Replacements in a minibinder against the leucine-responsive regulatory protein

A phenylalanine on a loop marks one end of this site on the leucine-responsive regulatory protein from Actinomycetes. A 68-residue minibinder nestles around that ring, pairs its third strand with a target strand, and lays its first helix against a target helix. All structures and binding effects here are computed predictions, and none is an experimental finding.

Target sequence: MTDLPKDVRGLDHIDLELLSLLRADGRMPNNALAERVGIAPSTCLTRIRRLREIGAIRGFHADVDPSWIGRPIQAMIAVRIRSDARDGIGKFAESLAGIPAVRDVYFISGNYDFLLHVAAADVDDLRSVITERLSGTRLIAGTETYLIFEHRRGG

Starting binder: GLSLYDDGDYVKLYDSENNNWFIIAKRFFTEENAELILEVVEKLGFEDPEDYIRFLEIMKESIEETEQ

A model of the two together, with the target as the first chain:
Amino acid sequence: MTDLPKDVRGLDHIDLELLSLLRADGRMPNNALAERVGIAPSTCLTRIRRLREIGAIRGFHADVDPSWIGRPIQAMIAVRIRSDARDGIGKFAESLAGIPAVRDVYFISGNYDFLLHVAAADVDDLRSVITERLSGTRLIAGTETYLIFEHRRGG
Amino acid sequence: GLSLYDDGDYVKLYDSENNNWFIIAKRFFTEENAELILEVVEKLGFEDPEDYIRFLEIMKESIEETEQ
């Protein structure tokens, strides 16, 4: 059987290899990427630009340890919305993403509606998120808070 | 204030004012983590002072088991 490219959502094996390389090292220079996948640098640049345009690459970001920017206390907070507040779920989710301590918001299926990954400056900051931004909004039926003692990024 | 529940492998701390649970696996009661855990517990406070004493006993026992 020939070594035909695998087609995943319209991507060929070169696209998939570029995604894998950039996921591991987002700062890999274009010439190095092109060499690794066996294409011309101009073609590599065009492919990466297209991968960004179609949303396969959502962006390039530093993976910053929050303790180095004054937010050493991490928690996962599961949030349940009151049944009579469901009309505003989308706007509420947007407001949660605007909270400085909130790093990520995940919509989930189950007994809870959201998971919040929080990086807080101290215990008072964490308490403020729970008390003022969640419990005090009248939209929340309840929360569960899990302190995070270690976070490891997977591959 | 907090109410203490010892669920075997977990300590569950219920804050009735905010309808919020703090859930901490006992294997994370280590000397390294103790300062943060105590800061949370002491900032939120227990409704029953005997729960604080029980919490400290659980923490001490758990640290001894996880540290060796």
């Amino acid at each position: 059987m020939t070594d035909l490219p695998k087609d995943v959502r319209g991507l060929d094996h070169i696209d998939l290899e570029l995604l894998s390389l950039l996921r591991a090292d987002g700062r890999m220079p274009n010439n190095a990427l092109a060499e690794r996948v066996g294409i011309a640098p101009s073609t590599c640049l065009t492919r990466i630009r297209r991968l960004r345009e179609i949303g396969a690459i959502r962006g390039f970001h530093a993976d910053v340890d929050p303790s180095w920017i004054g937010r050493p206390i991490q928690a996962m907070i599961a949030v349940r919305i009151r049944s009579d507040a469901r009309d505003g779920i989308g706007k509420f989710a947007e407001s949660l993403a605007g909270i400085p301590a909130v790093r990520d918001v995940y919509f989930i299926s189950g007994n809870y509606d959201f998971l919040l990954h929080v990086a807080a400056a101290d215990v008072d900051d964490l308490r403020s998120v729970i008390t003022e931004r969640l419990s005090g909004t009248r939209l929340i039926a309840g929360t569960e808070t899990y302190l995070i003692f270690e976070h490891r990024r997977g591959g | 204030g907090l109410s203490l529940y010892d669920d075997g492998d977990y300590v569950k701390l219920y804050d009735s004012e905010n309808n919020n649970w703090f859930i901490i696996a006992k294997r994370f009661f280590t000397e390294e983590n103790a300062e943060l855990i105590l800061e949370v517990v002491e900032k939120l406070g227990f409704e029953d002072p005997e729960d604080y004493i029980r919490f400290l006993e659980i923490m001490k026992e758990s640290i001894e088991e996880t540290e060796q």

Each round makes replacements in the baseline, the best design so far, and is judged against it.

Q: Binder strand residue Asn20 touches target Ile130 and hydrogen-bonds to Thr143 and Thr145. Binder Ile23 meets target Glu144 and Tyr146, and helix residue Ile37 meets target Phe149. How do N20Q, I23L and I37V affect the predicted favourability of binding?

A: It goes down. The binder cannot be placed reliably, so no single replacement can be blamed.

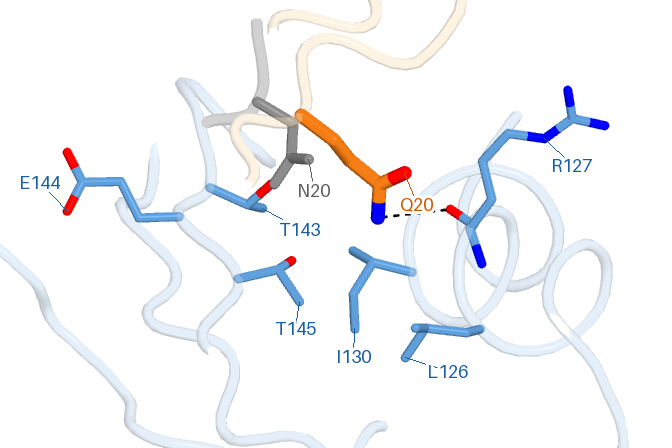
N20Q near target Ile130, Thr143 and Thr145, with the old side chain gray, the new one orange and target residues blue. Only one of the repeated predictions is pictured each time, with dashes for its possible hydrogen bonds; some don't hold up in repeat predictions, and the text doesn't count them.

Q: Asn33, on the binder helix, rests against target Phe149. Does N33Q sacrifice predicted binding strength?

A: Yes, it does. Glutamine carries the same amide one carbon farther out, but without a dependable pose the cause is unclear.

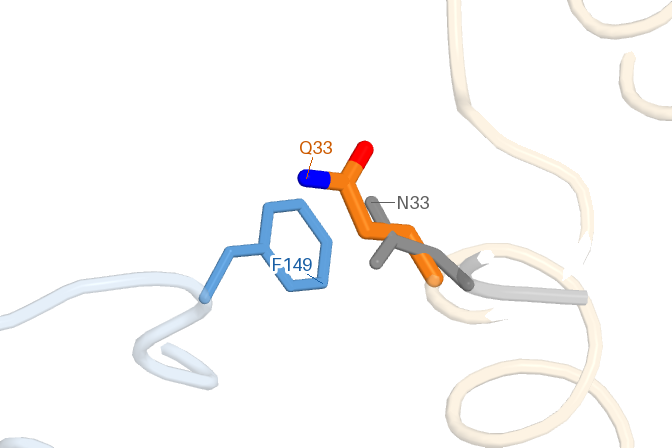
N33Q beside target Phe149.

Q: Binder Phe22 touches target Ile130 and Thr145, Ile23 lies against target Glu144 and Tyr146, and loop residue Phe28 meets target Phe149. Do F22V, I23W and F28W improve modelled complementarity?

A: No, predicted binding worsens. The complex is too uncertain to show which change in size matters.

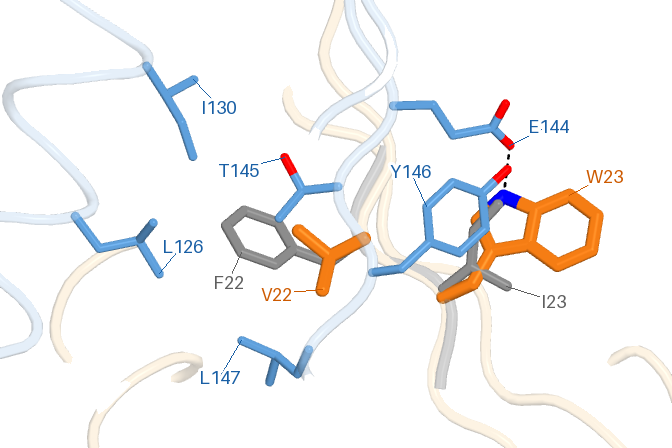
I23W and F22V near target Ile130, Glu144, Thr145 and Tyr146.

Q: Binder helix residue Lys43 touches target Val123 and forms a salt bridge with Asp124. How does K43H affect computed binding favourability?

A: It is essentially unaffected, and the baseline stays. Histidine keeps both neighbours and hydrogen-bonds to Asp124, perhaps offsetting the lost salt bridge.

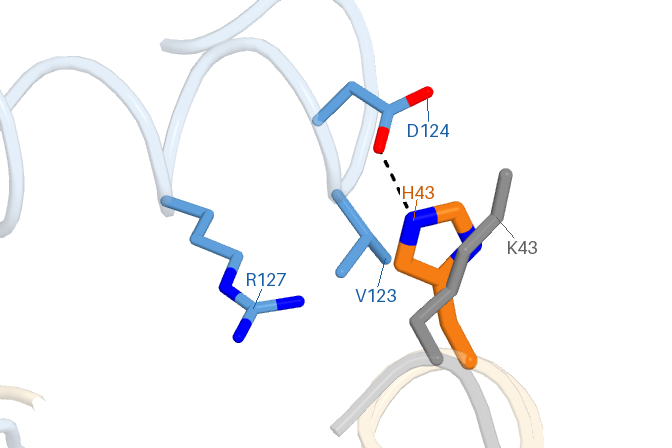
K43H near target Val123, Asp124 and Arg127.

Q: Binder Phe28 leans on target Phe149 from its loop. Does F28S sacrifice predicted binding strength?

A: No, predicted strength improves, and F28S enters the baseline. Serine still touches Phe149, while binder Asn18 and Phe22 lose some packing. The contacts do not explain the gain, though a small polar residue may suit this loop.

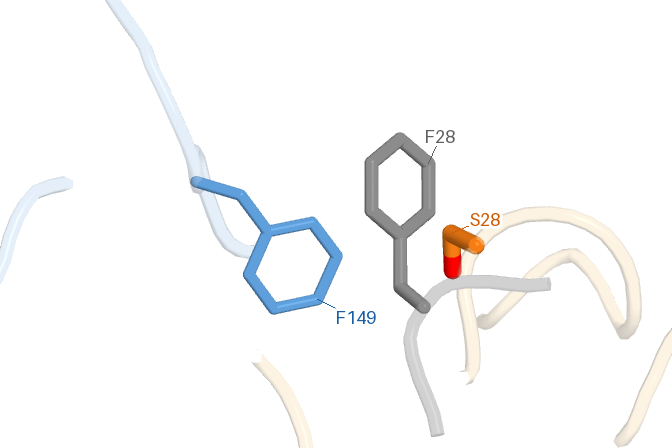
F28S beside target Phe149.

Q: Binder helix residue Val40 now sits against target Leu147. Does V40W improve modelled complementarity?

A: No, predicted binding worsens. Tryptophan trades Leu147 for target Val123, Leu126, Arg127 and Ile130. It reaches farther, but its bulk may crowd the space between the helices.

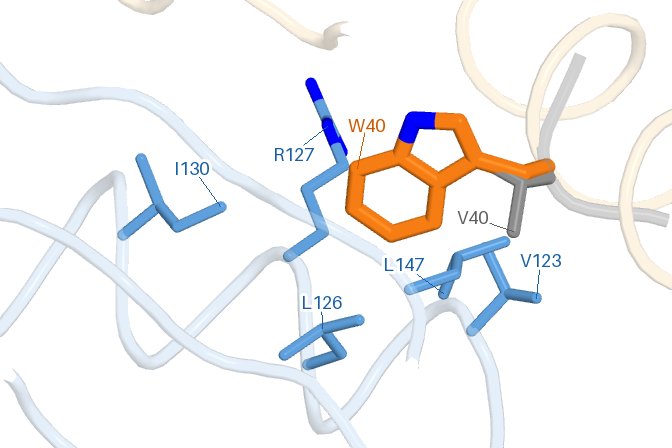
V40W among target Val123, Leu126, Arg127, Ile130 and Leu147.

Q: The side chains of binder Trp21, Phe22 and Ser28 touch target Glu144, Thr145 and Phe149, respectively. How do W21E, F22I and S28D affect predicted binding favourability?

A: It goes down. Strand pairing survives, and Ile22 and Asp28 keep the old partners, but Glu21 puts a negative charge near target Glu144. Repulsion may contribute, although the round does not isolate it.

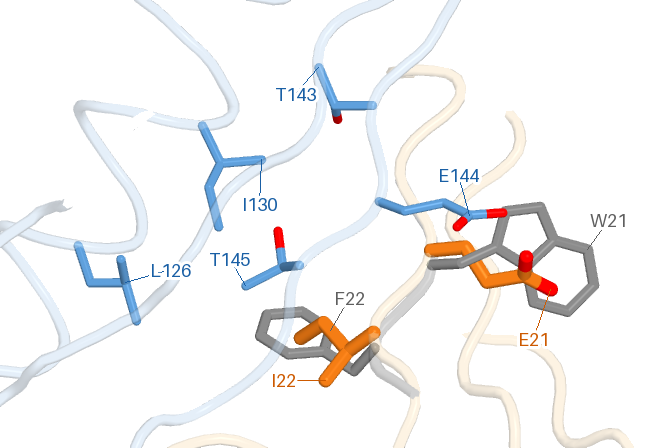
W21E and F22I near target Thr143, Glu144 and Thr145.

Q: Binder Asn20 touches target Ile130 and hydrogen-bonds to Thr143 and Thr145. Does N20Y sacrifice computed binding strength?

A: No, it is roughly preserved, and the baseline stays. Tyrosine gives up those bonds to lie against target Ile130 and Thr131. Binder Asn19 shifts a backbone bond from target Thr143 to Ser135, and binder Phe22 gains packing, so gains and losses may cancel.

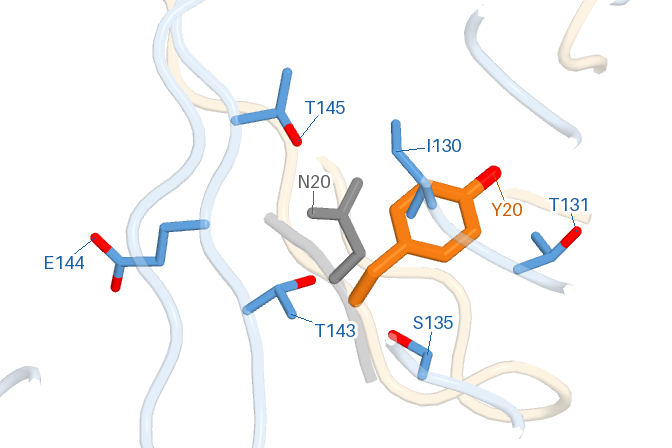
N20Y near target Ile130, Thr131, Thr143 and Thr145.

Q: Binder Asn20 bonds to target Thr143 and Thr145, while its neighbour Trp21 covers target Glu144. Do N20S and W21S improve modelled complementarity?

A: Yes, predicted binding improves, and both join the baseline. Ser20 only grazes the target, and Ser21 keeps the backbone bonds to Thr143 and Thr145. Binder Phe22 gains target Leu126 and Ile130, and binder Asn18 settles back against Ser135. The smaller pair may let the strand seat better.

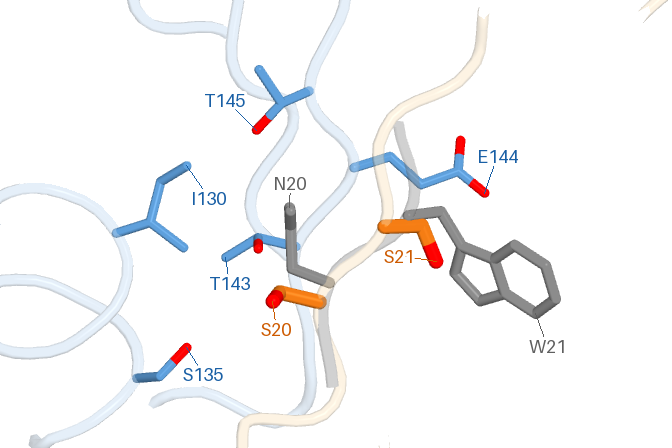
W21S and N20S near target Ile130, Thr143, Glu144 and Thr145.

Q: Binder Phe22 now nests among target Leu126, Ile130, Thr145 and Leu147. How does F22G affect predicted binding favourability?

A: It goes down sharply. Glycine only brushes Thr145, and new polar links from binder Lys12 and Ser21 to target Glu144 do not compensate. Removing the whole side chain probably leaves a gap and loosens the strand.

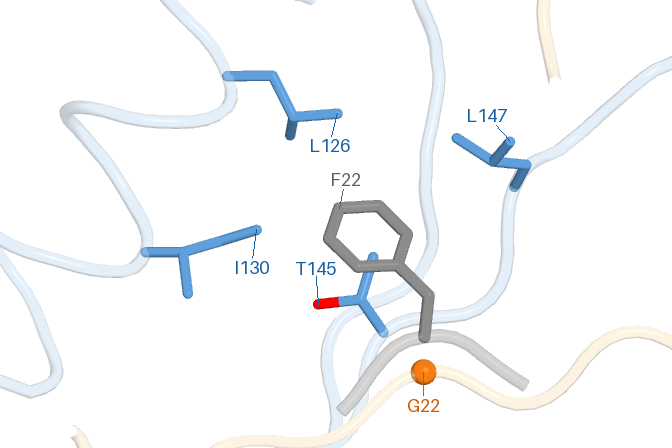
F22G among target Leu126, Ile130, Thr145 and Leu147.

Q: Binder Ile23 lies against target Glu144 and Tyr146, its backbone bonded to Thr145. Does I23E sacrifice predicted binding strength?

A: Yes, it does. Glutamate retains the backbone bond and the Tyr146 contact, but probably repels the similarly charged Glu144.

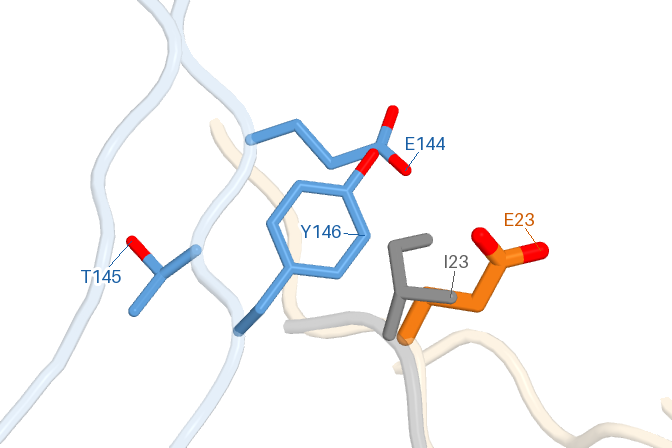
I23E beside target Glu144, Thr145 and Tyr146.

Q: Binder helix residue Leu44 touches target Arg127. Does L44F improve modelled complementarity?

A: Yes, predicted binding improves, and L44F is carried forward. The partner is still Arg127, whose long side chain and flat charged tip may fit better against an aromatic face.

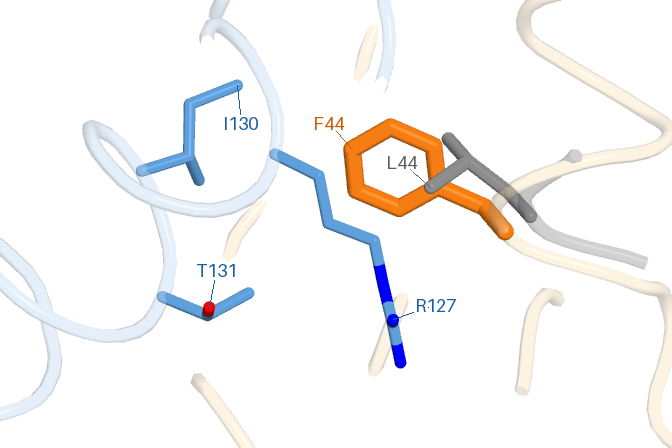
L44F near target Arg127, Ile130 and Thr131.

Q: Binder Ser20 skims the target, Ser21 pairs with its strand, and Phe22 contacts the patch around target Leu126 and Ile130. How do S20N, S21K and F22H affect computed binding favourability?

A: It goes down steeply. Asn20 restores hydrogen bonds to target Thr143 and Thr145, and Lys21 forms a salt bridge with target Glu144, but His22 touches only Thr145. A polar ring may suit this greasy patch poorly, though losing the serines could also matter.

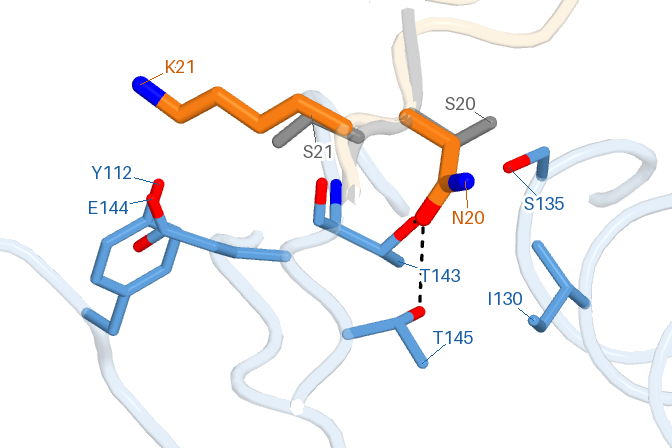
S21K and S20N near target Ile130, Thr143, Glu144 and Thr145.

Q: Binder helix residue Glu39 rests on target Val123. Does E39D sacrifice predicted binding strength?

A: No, it is about preserved, and the baseline stays. The shorter acid still reaches Val123, which probably explains the tolerance.

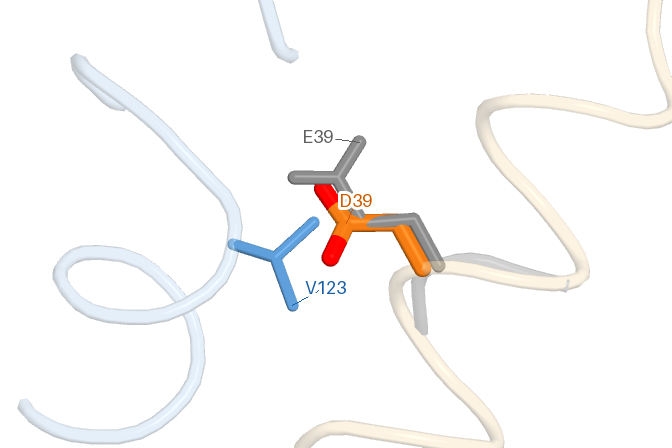
E39D beside target Val123.

Q: Binder loop residue Asn18 touches target Thr131 and Ser135, with a backbone hydrogen bond to the latter. Does N18Y improve modelled complementarity?

A: No, predicted binding is about unchanged, and the baseline keeps asparagine. Tyrosine makes the same contacts, so its ring seems to add little.

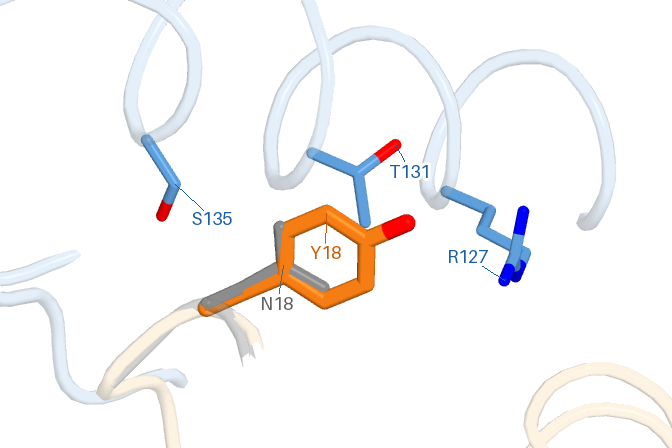
N18Y near target Arg127, Thr131 and Ser135.

Q: Binder Phe22 contacts target Leu126, Ile130, Thr145 and Leu147. How does F22T affect predicted binding favourability?

A: It is largely unaffected, and Phe22 stays. Threonine touches only Thr145, but binder Phe44 gains target Val123 and Ile130. That packing, together with threonine's preference for strands, may make up for the missing ring.

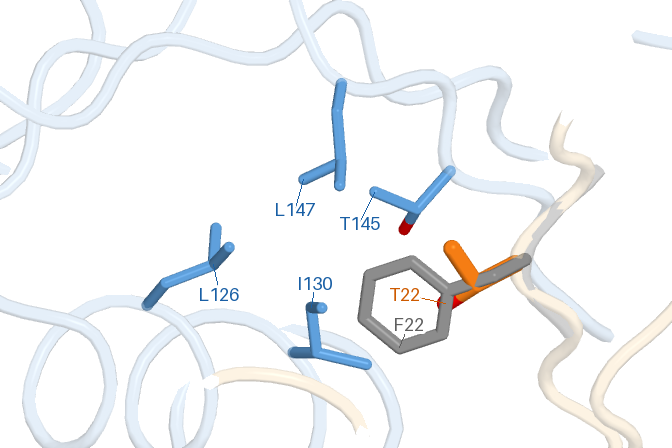
F22T among target Leu126, Ile130, Thr145 and Leu147.

Q: Binder Asn18 meets target Thr131 and Ser135, Asn19 touches target Gly142 and bonds to the Ala141 and Thr143 backbone, and Lys43 pairs with target Asp124. Do N18Y, N19R and K43E sacrifice predicted binding strength?

A: No, predicted strength improves, and all three enter the baseline. Tyr18 keeps the old contacts, while Arg19 adds hydrogen bonds to the backbone of target Ser135 and Ile140. Glu43 gains target Arg127 but sits near the like charge of Asp124. Arginine's reach plausibly helps, although its effect is not isolated.

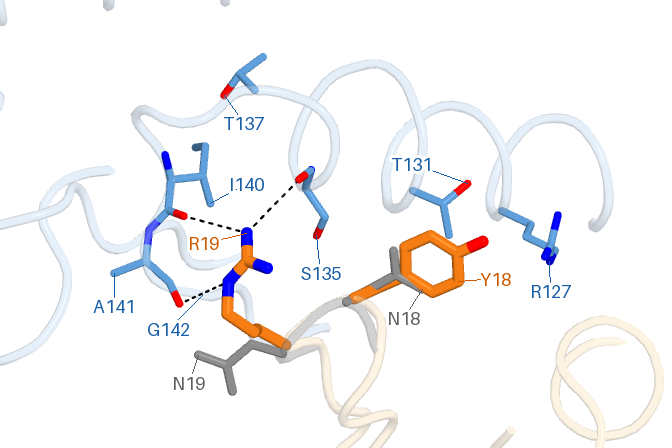
N19R and N18Y near target Thr131, Ser135, Ile140 and Ala141.

The best design combines N18Y, N19R, N20S, W21S, F28S, K43E and L44F. It is predicted to bind far better than the start, with a confidently modelled interface.

Final binder: GLSLYDDGDYVKLYDSEYRSSFIIAKRSFTEENAELILEVVEEFGFEDPEDYIRFLEIMKESIEETEQ

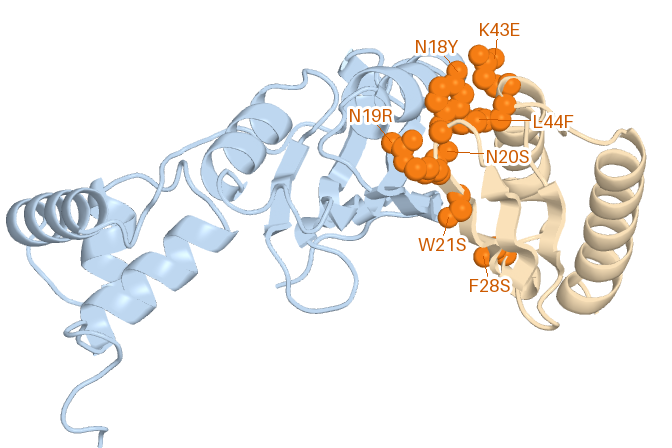
The final complex, with the target pale blue, the binder pale orange and side chains that differ from the start as orange spheres.

The predictions favour a binder strand whose backbone at positions 19, 21 and 23 pairs with target Thr143 and Thr145. Along it they favour serines together at 20 and 21, hydrophobic isoleucine at 23, and arginine at 19, at least alongside Tyr18 and Glu43. Position 22 accepts phenylalanine, or threonine with Phe44 present. In the final model Phe22 touches only target Thr145, so supporting the strand may matter as much as broad packing.

Elsewhere, they favour small serine at binder position 28 and asparagine at 33 beside target Phe149, compact valine at 40, and an aromatic ring at 44 against target Arg127. They argue against glycine at 22, glutamine at 33, tryptophan at 40, and an acid facing target Glu144 from position 23 or, less certainly, 21.